Biochemist: The target is a bacterial four helix bundle protein: MNEKPNIIKDKSYLFAIQIVHLYKELLKQNEFVLSKQIVRSGTSIGANVEEALAAQSRKDFISKMSIASKEARETNYWLRLLRDTKLGNVSCILERLNESEEIIRIITSIVKTSKGRGAG

The starting binder is a nanobody, numbered sequentially along its chain: QLQLVESGGGLVQPGGSLRLSCAASGFKVERSLVAWVRQPHGKGLEYIAQIFDEGSLTYYSDSVKGRFTISRDNAKNTLYLQMNSLKPEDTAMYYCAKSSYGFGGWYAYKGQGTQVTVSS

Folding the sequences together gives this model.
């Protein structure tokens, strides 16, 4: 595909892939509760980014990106809970934490600049 | 209305350095999502660096990480790309780009570009 590059679209989709892998590994370790929470919230980030990119108004774009921000913050919470309760592979969880923090910062910036005068 | 003018390209030997500039008008770089993208001859556009409204938040592609630095001068409304340790693979037309937020957050504007050629 020769689509224009979009950092948050690409990062959120790659993150979703990694979250699905984490989910599968947690299932193998008989973790069935937090794994379901994480896979729902972690994959919803990219889904809402995709909806925002299809928005027909600036208001709709901001609404969908704001939902993606909330899902990223929820995913960060679940990942911290896994880390602090020593569930799952710690190296993998730390990588997902760093990625989620990057995604949160990017989406926060997108939402803020979409509301401001520089947004055009 | 919106205008982006890239400059600073040229011919340089491998290992050399160049600094690209992008003069912006019609919008404020500090309140926008702005980036450097490049297009090697006969290939598609590649993201290389992005700076957000919070200037400390930056992202680099793996191909340039550690060698290139994006920055801006808000008073001059100008975006910069410092390119060090240049390689023949960095040969491309370089563009600065601004995202449109109103419909999907896509990069909607780029300048005419400045050519960078790295060869012995």
């Amino acid at each position: 595909m020769n689509e224009k590059p979009n950092i948050i679209k690409d990062k959120s989709y790659l993150f979703a892939i990694q979250i699905v892998h984490l989910y599968k590994e947690l299932l193998k370790q008989n973790e069935f509760v937090l794994s379901k929470q994480i896979v729902r919230s972690g994959t919803s980030i990219g889904a809402n980014v995709e909806e925002a990119l299809a928005a027909q108004s600036r208001k709709d774009f901001i609404s969908k990106m704001s939902i993606a921000s909330k899902e990223a913050r929820e995913t960060n919470y679940w990942l911290r809970l896994l880390r602090d309760t020593k569930l799952g592979n710690v190296s993998c969880i730390l990588e997902r934490l760093n990625e989620s923090e990057e995604i949160i910062r990017i989406i926060t910036s997108i939402v803020k600049t979409s509301k401001g005068r520089g947004a055009g | 209305q919106l205008q982006l003018v890239e400059s600073g390209g040229g011919l340089v030997q491998p290992g050399g350095s160049l600094r690209l500039s992008c003069a912006a008008s019609g919008f404020k770089v500090e309140r926008s999502l702005v980036a450097w993208v490049r297009q090697p001859h006969g290939k598609g556009l590649e993201y290389i660096a992005q700076i957000f409204d919070e200037g400390s938040l930056t992202y680099y592609s793996d191909s340039v990480k550690g060698r290139f630095t994006i920055s801006r001068d808000n008073a001059k409304n100008t975006l910069y790309l410092q390119m060090n340790s240049l390689k023949p693979e960095d040969t491309a037309m370089y563009y600065c780009a601004k995202s449109s937020y109103g419909f999907g957050g896509w990069y909607a504007y780029k300048g005419q570009g400045t050519q960078v050629t790295v060869s012995s």

Structural biologist: All the structures and binding changes here are computed predictions, not laboratory measurements.

Biochemist: The starting binder has no reliable pose, so its Gly102 has no contacts to go by. True or false: Gly102Phe strengthens binding.

Structural biologist: True, predicted binding improves, and the mutation is kept. Phe102 lies against the target's Ser57, Arg58 and Phe61. The ring probably supplies an anchor that glycine, with no side chain, cannot.

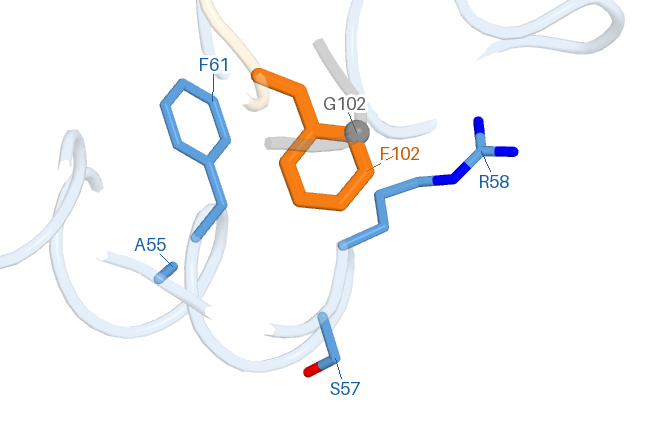
Gly102Phe, with the old residue gray, the new one orange, and target Ala55, Ser57, Arg58 and Phe61 blue. Here and below, any dashes link polar atoms that lie close in one sampled model; the text counts only contacts that most of the models share.

Biochemist: The binder's Asp53 hydrogen-bonds to target Ser109, forms a salt bridge with Lys112 and touches Thr113. Is Asp53Ser predicted to strengthen or weaken binding?

Structural biologist: To weaken it, so Asp53 stays. The binder no longer settles into a clear position, plausibly because a short, neutral serine cannot replace the salt bridge.

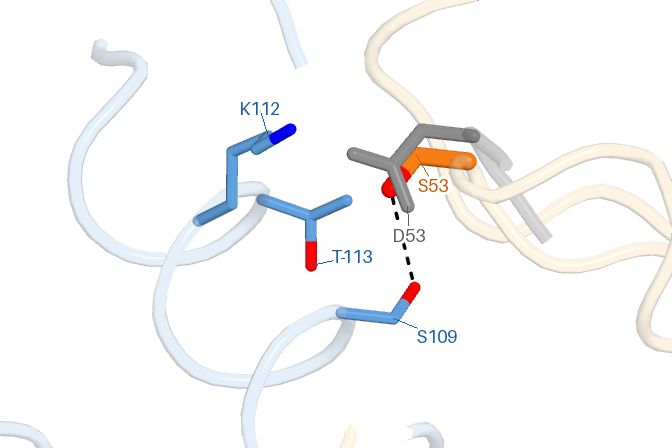
Asp53Ser beside target Ser109, Lys112 and Thr113.

Biochemist: The binder's Ser56 only grazes target Arg105. Does Ser56Tyr weaken binding?

Structural biologist: Yes, sharply, in the prediction, and the pose becomes uncertain. So faint a contact explains little, though a bulky ring may not fit here.

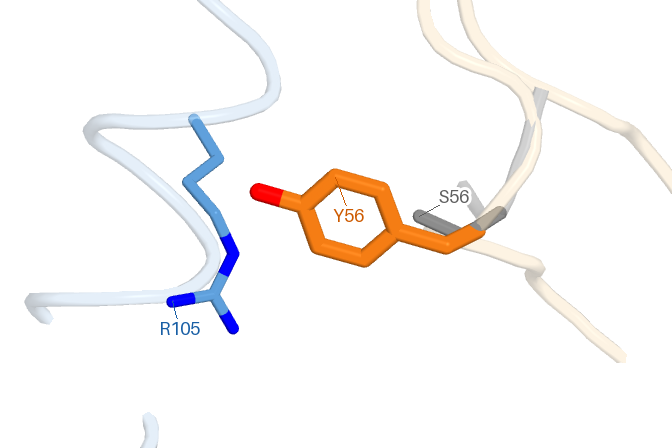
Ser56Tyr beside target Arg105.

Biochemist: The binder's Ser100 makes no consistent contact. What's Ser100Asp likely to do to binding?

Structural biologist: Likely enhance it, and this becomes the best design so far. The pose shifts, and Asp100 forms a salt bridge with target Arg58. Pairing charges beside the Phe102 anchor probably accounts for the gain.

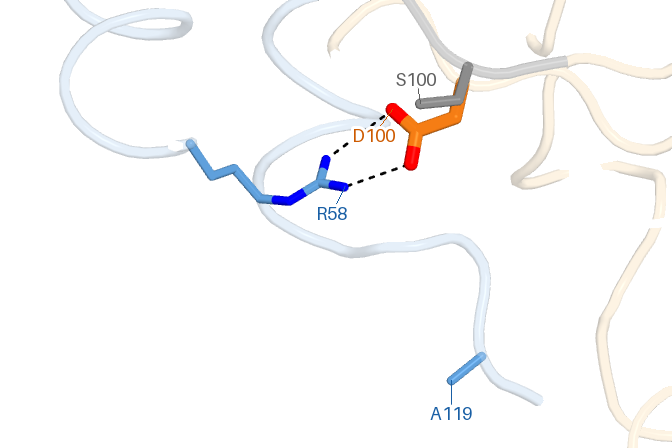
Ser100Asp with target Arg58 and Ala119.

Biochemist: The binder's Phe102 still rests on target Ser57, Arg58 and Phe61. True or false: Phe102Val strengthens binding.

Structural biologist: False; modelled binding gets weaker. Valine finds no lasting contact, and binder Trp106 leaves target Lys4. Being hydrophobic seems insufficient without the ring's reach.

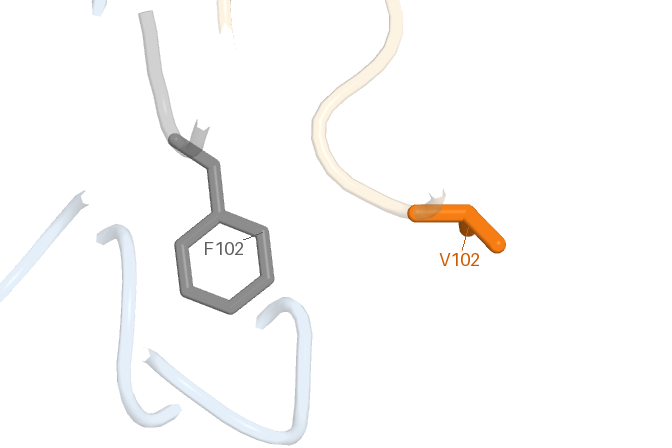
Phe102Val, with the earlier binder laid onto the new pose.

Biochemist: The binder's Arg31 touches target Gly118, and its Glu54 forms a salt bridge with target Arg105. Is Arg31Asp + Glu54Asp predicted to strengthen or weaken binding?

Structural biologist: To strengthen it, and both mutations carry forward. Asp31 just brushes target Thr113, Asp54 keeps the bridge, and binder Leu33 loses target Ile110. Extra negative charge may suit this lysine- and arginine-bearing helix, but neither mutation can be credited alone.

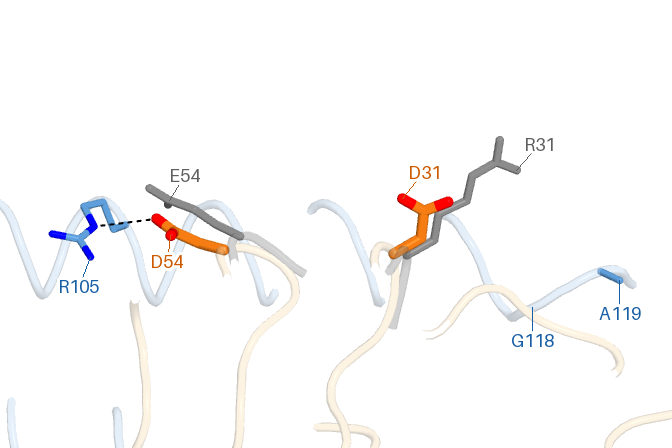
Arg31Asp + Glu54Asp with target Arg105, Gly118 and Ala119.

Biochemist: The binder's Gly104 makes a backbone hydrogen bond to target Asn6. Does Gly104Thr weaken binding?

Structural biologist: Yes, the predicted loss is large. Thr104 merely skims target Lys4. Binder Leu45 and Asp100 gain backbone hydrogen bonds to target Asn2 and Lys4, but binder Tyr59 loses target Lys11 and Glu102, and binder Tyr101 loses target Phe61. A side chain here probably distorts the loop.

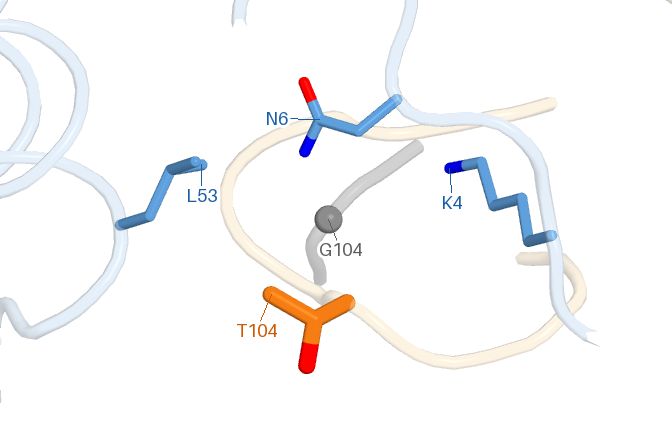
Gly104Thr with target Lys4, Asn6 and Leu53.

Biochemist: The binder's Tyr59 contacts target Ile7, Lys11, Glu102 and Ile106, hydrogen-bonding to the glutamate. What's Tyr59Val likely to do to binding?

Structural biologist: Likely diminish it. Valine retains only Ile7 and Lys11, and binder Phe52 loses Ile7. Binder Leu33, Tyr47 and Trp106 pick up target Ile110, Ile7 and Pro5 respectively, apparently too little to replace tyrosine's reach and hydroxyl.

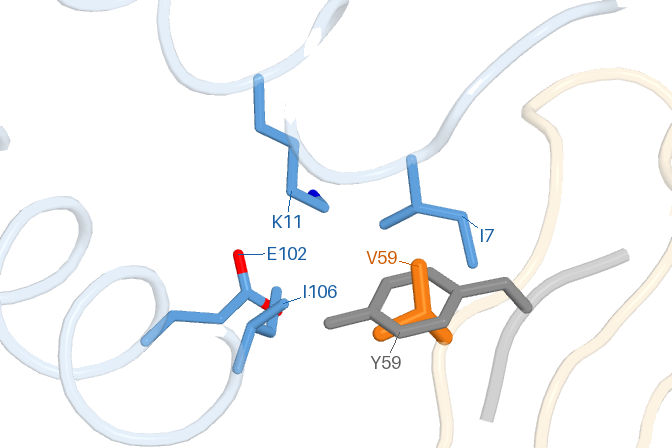
Tyr59Val with target Ile7, Lys11, Glu102 and Ile106.

Biochemist: The binder's Tyr101 nestles among target Asn6, Ile8, Phe61 and Ile110, while its Gly104 bonds to that asparagine. True or false: Tyr101Arg + Gly104Gln strengthens binding.

Structural biologist: False; computed binding gets much weaker, with no dependable pose. A charge in a largely hydrophobic site could be responsible, as could losing glycine again; this step cannot separate them.

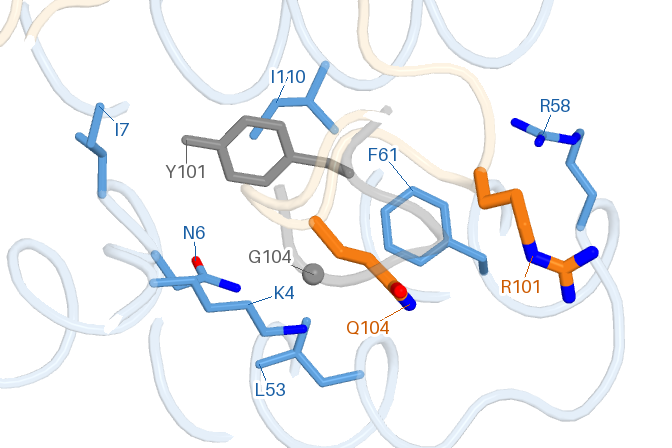
Tyr101Arg + Gly104Gln laid onto the earlier pose, with target residues including Asn6, Phe61 and Ile110.

Biochemist: The backbone of binder Phe103 hydrogen-bonds to target Lys4. Is Phe103Arg predicted to strengthen or weaken binding?

Structural biologist: To weaken it. Arg103 has no stable partner, and the hydrogen bonds from binder Gly104 to target Asn6 and binder Tyr59 to target Glu102 disappear. Packing elsewhere rearranges as with Tyr59Val. Positive charge may be unwelcome near target Arg58.

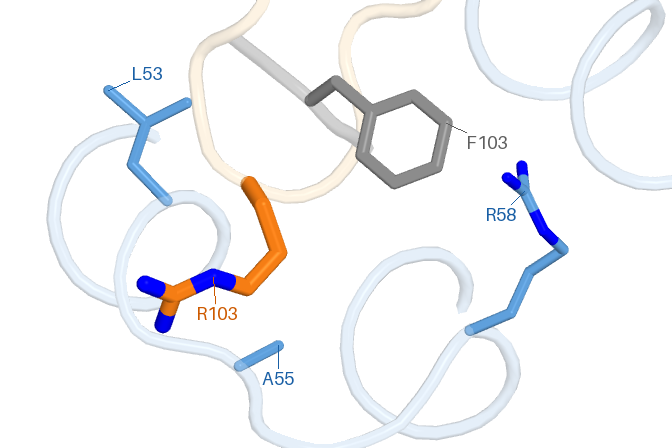
Phe103Arg with target Leu53, Ala55 and Arg58.

Biochemist: The binder's Gln50 touches target Ile7. Does Gln50Trp weaken binding?

Structural biologist: No, predicted binding looks about the same, so Gln50 stays. Tryptophan reaches target Pro5 as well as Ile7, and binder Tyr101 gains a hydrogen bond to Ile7's backbone, but binder Leu33 loses target Thr113. These changes may cancel.

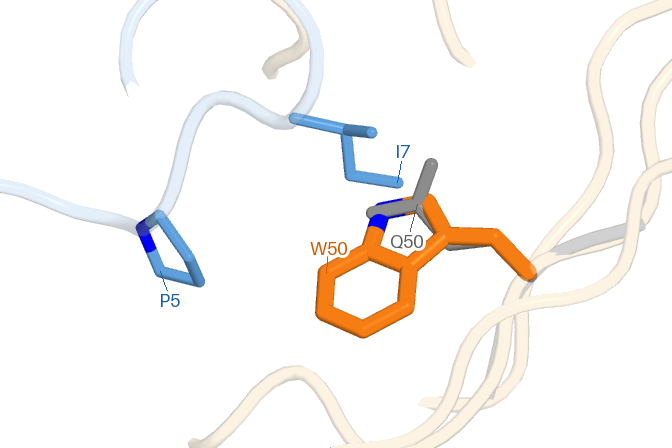
Gln50Trp beside target Pro5 and Ile7.

Biochemist: The binder's Asp53 still engages target Ser109, Lys112 and Thr113. What's Asp53Glu likely to do to binding?

Structural biologist: Likely diminish it. Glutamate keeps the Lys112 salt bridge and Thr113 contact, but stops packing against Ser109 and bonds to it through the backbone instead. Together with Asp53Ser, this suggests that both charge and length matter.

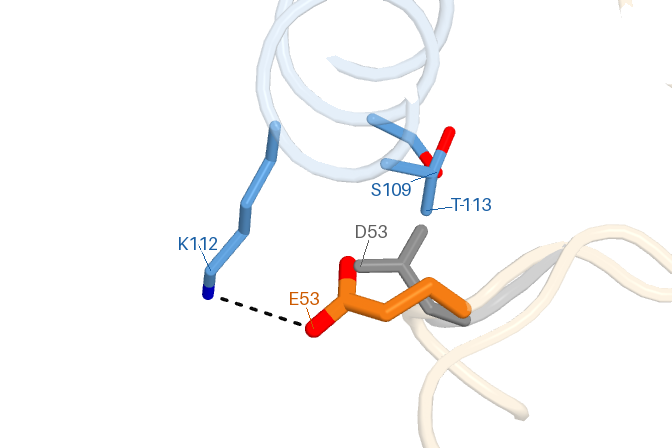
Asp53Glu with target Ser109, Lys112 and Thr113.

Biochemist: The binder's Leu57 leans on target Arg105 and Ile106. True or false: Leu57Val strengthens binding.

Structural biologist: False; predicted binding falls steeply. Valine hardly reaches either residue. Binder Asp54 and Ser56 lose their bonds to Arg105, and binder Tyr59 its bond to target Glu102. Leucine's packing probably supports these polar interactions.

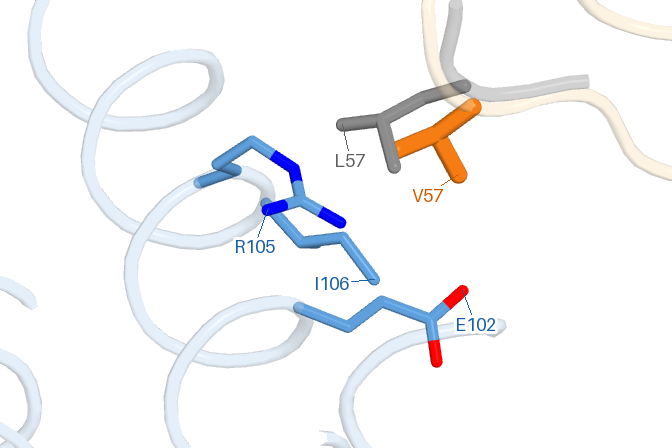
Leu57Val with target Glu102, Arg105 and Ile106.

Biochemist: The binder's Trp106 lies against target Lys4. Is Trp106Gln predicted to strengthen or weaken binding?

Structural biologist: To weaken it. Glutamine makes only glancing contact with Lys4, and binder Tyr59 loses its hydrogen bond to target Glu102. The broad ring probably gives lysine's long chain a better surface.

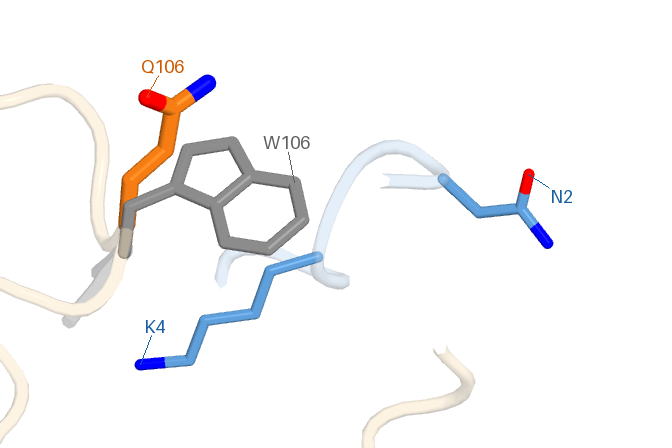
Trp106Gln beside target Asn2 and Lys4.

Biochemist: The binder's Phe52 covers target Ile7, Ile106 and Ser109, and its Tyr101 meets target Asn6, Ile8, Phe61 and Ile110. Does Phe52His + Tyr101Trp weaken binding?

Structural biologist: Yes, greatly, by prediction, and no clear pose emerges. Histidine may be too polar or tryptophan too large, but this step isolates neither.

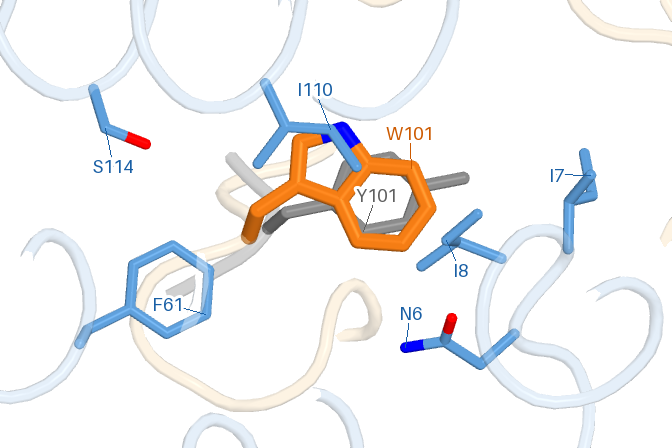
Tyr101Trp with target Asn6, Ile7, Ile8, Phe61, Ile110 and Ser114.

Biochemist: Back to binder Trp106, resting on target Lys4. What's Trp106Glu likely to do to binding?

Structural biologist: Likely diminish it. Glutamate touches Lys4 without forming a salt bridge, and binder Tyr59 loses target Lys11 and its bond to Glu102. Opposite charge seems a poor substitute for the ring.

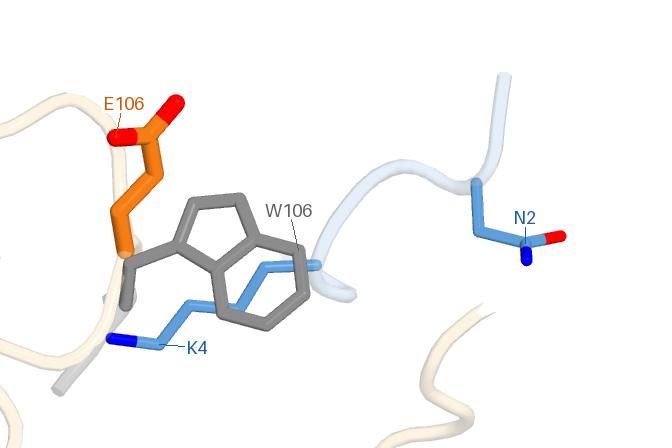
Trp106Glu beside target Asn2 and Lys4.

Biochemist: Take binder Phe52 alone, against target Ile7, Ile106 and Ser109. True or false: Phe52Asn strengthens binding.

Structural biologist: False; modelled binding is far weaker. Asparagine only grazes Ser109, and binder Asp54, Ser56 and Leu57 all lose their hold on target Arg105. A large hydrophobic ring probably seats this whole loop.

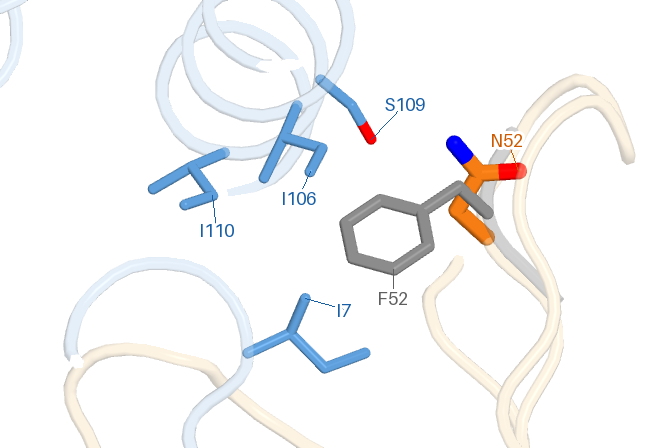
Phe52Asn with target Ile7, Ile106, Ser109 and Ile110.

Biochemist: The binder's Leu33 touches target Thr113. Is Leu33Ile predicted to strengthen or weaken binding?

Structural biologist: To strengthen it, making this the best design so far. Ile33 keeps Thr113 and adds target Ile110, although binder Phe52 loses target Ile7. Isoleucine's branching may fit the helix surface better.

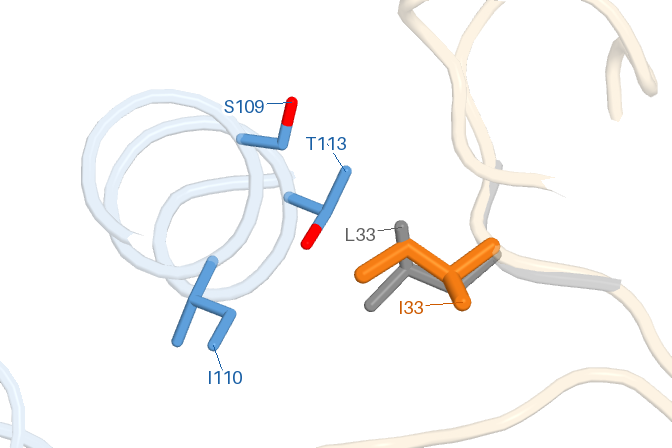
Leu33Ile with target Ser109, Ile110 and Thr113.

Biochemist: In that design, binder Leu57 still contacts target Arg105 and Ile106. Does Leu57Gln weaken binding?

Structural biologist: Yes, it is predicted to, so leucine stays. Glutamine keeps both contacts, but binder Asp54 and Ser56 lose their bonds to Arg105. With the valine result, this suggests a need for both reach and hydrophobicity.

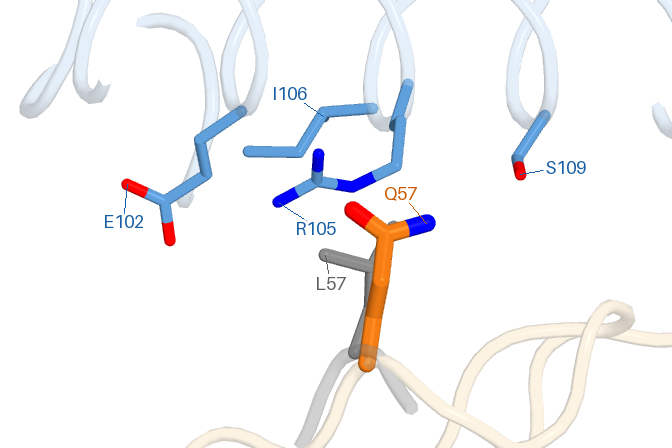
Leu57Gln with target Glu102, Arg105, Ile106 and Ser109.

Biochemist: Which design is best overall?

Structural biologist: The one carrying Arg31Asp + Leu33Ile + Glu54Asp + Ser100Asp + Gly102Phe. It has a confidently modelled interface and is predicted to bind far better than the start: QLQLVESGGGLVQPGGSLRLSCAASGFKVEDSIVAWVRQPHGKGLEYIAQIFDDGSLTYYSDSVKGRFTISRDNAKNTLYLQMNSLKPEDTAMYYCAKSDYFFGGWYAYKGQGTQVTVSS

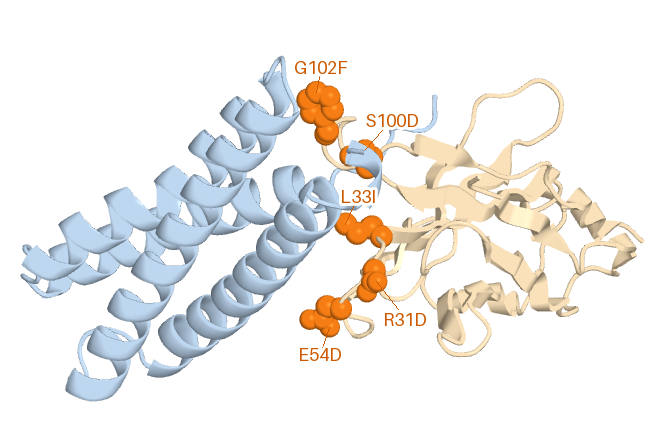
The final complex, with the target pale blue, the binder pale orange and the changed side chains as orange spheres.

Biochemist: So what does this target want from a binder?

Structural biologist: The predictions favor hydrophobic packing supported by aspartates. Binder Asp53, Asp54 and Asp100 pair with target Lys112, Arg105 and Arg58 respectively. Binder Tyr101 and Phe102 place rings against target Phe61, while binder Ile33, Phe52 and Leu57 cover the target helix around Ile106 and Ile110. Binder Tyr59 adds packing and a hydrogen bond to target Glu102, and binder Trp106 offers a broad surface to target Lys4.

They also favor keeping the binder's Ser56 and Gly104 small. They argue against shrinking its rings at 52, 59, 102 and 106, putting arginine at 103, or assuming that a conservative swap such as Asp53Glu or Leu57Val is harmless.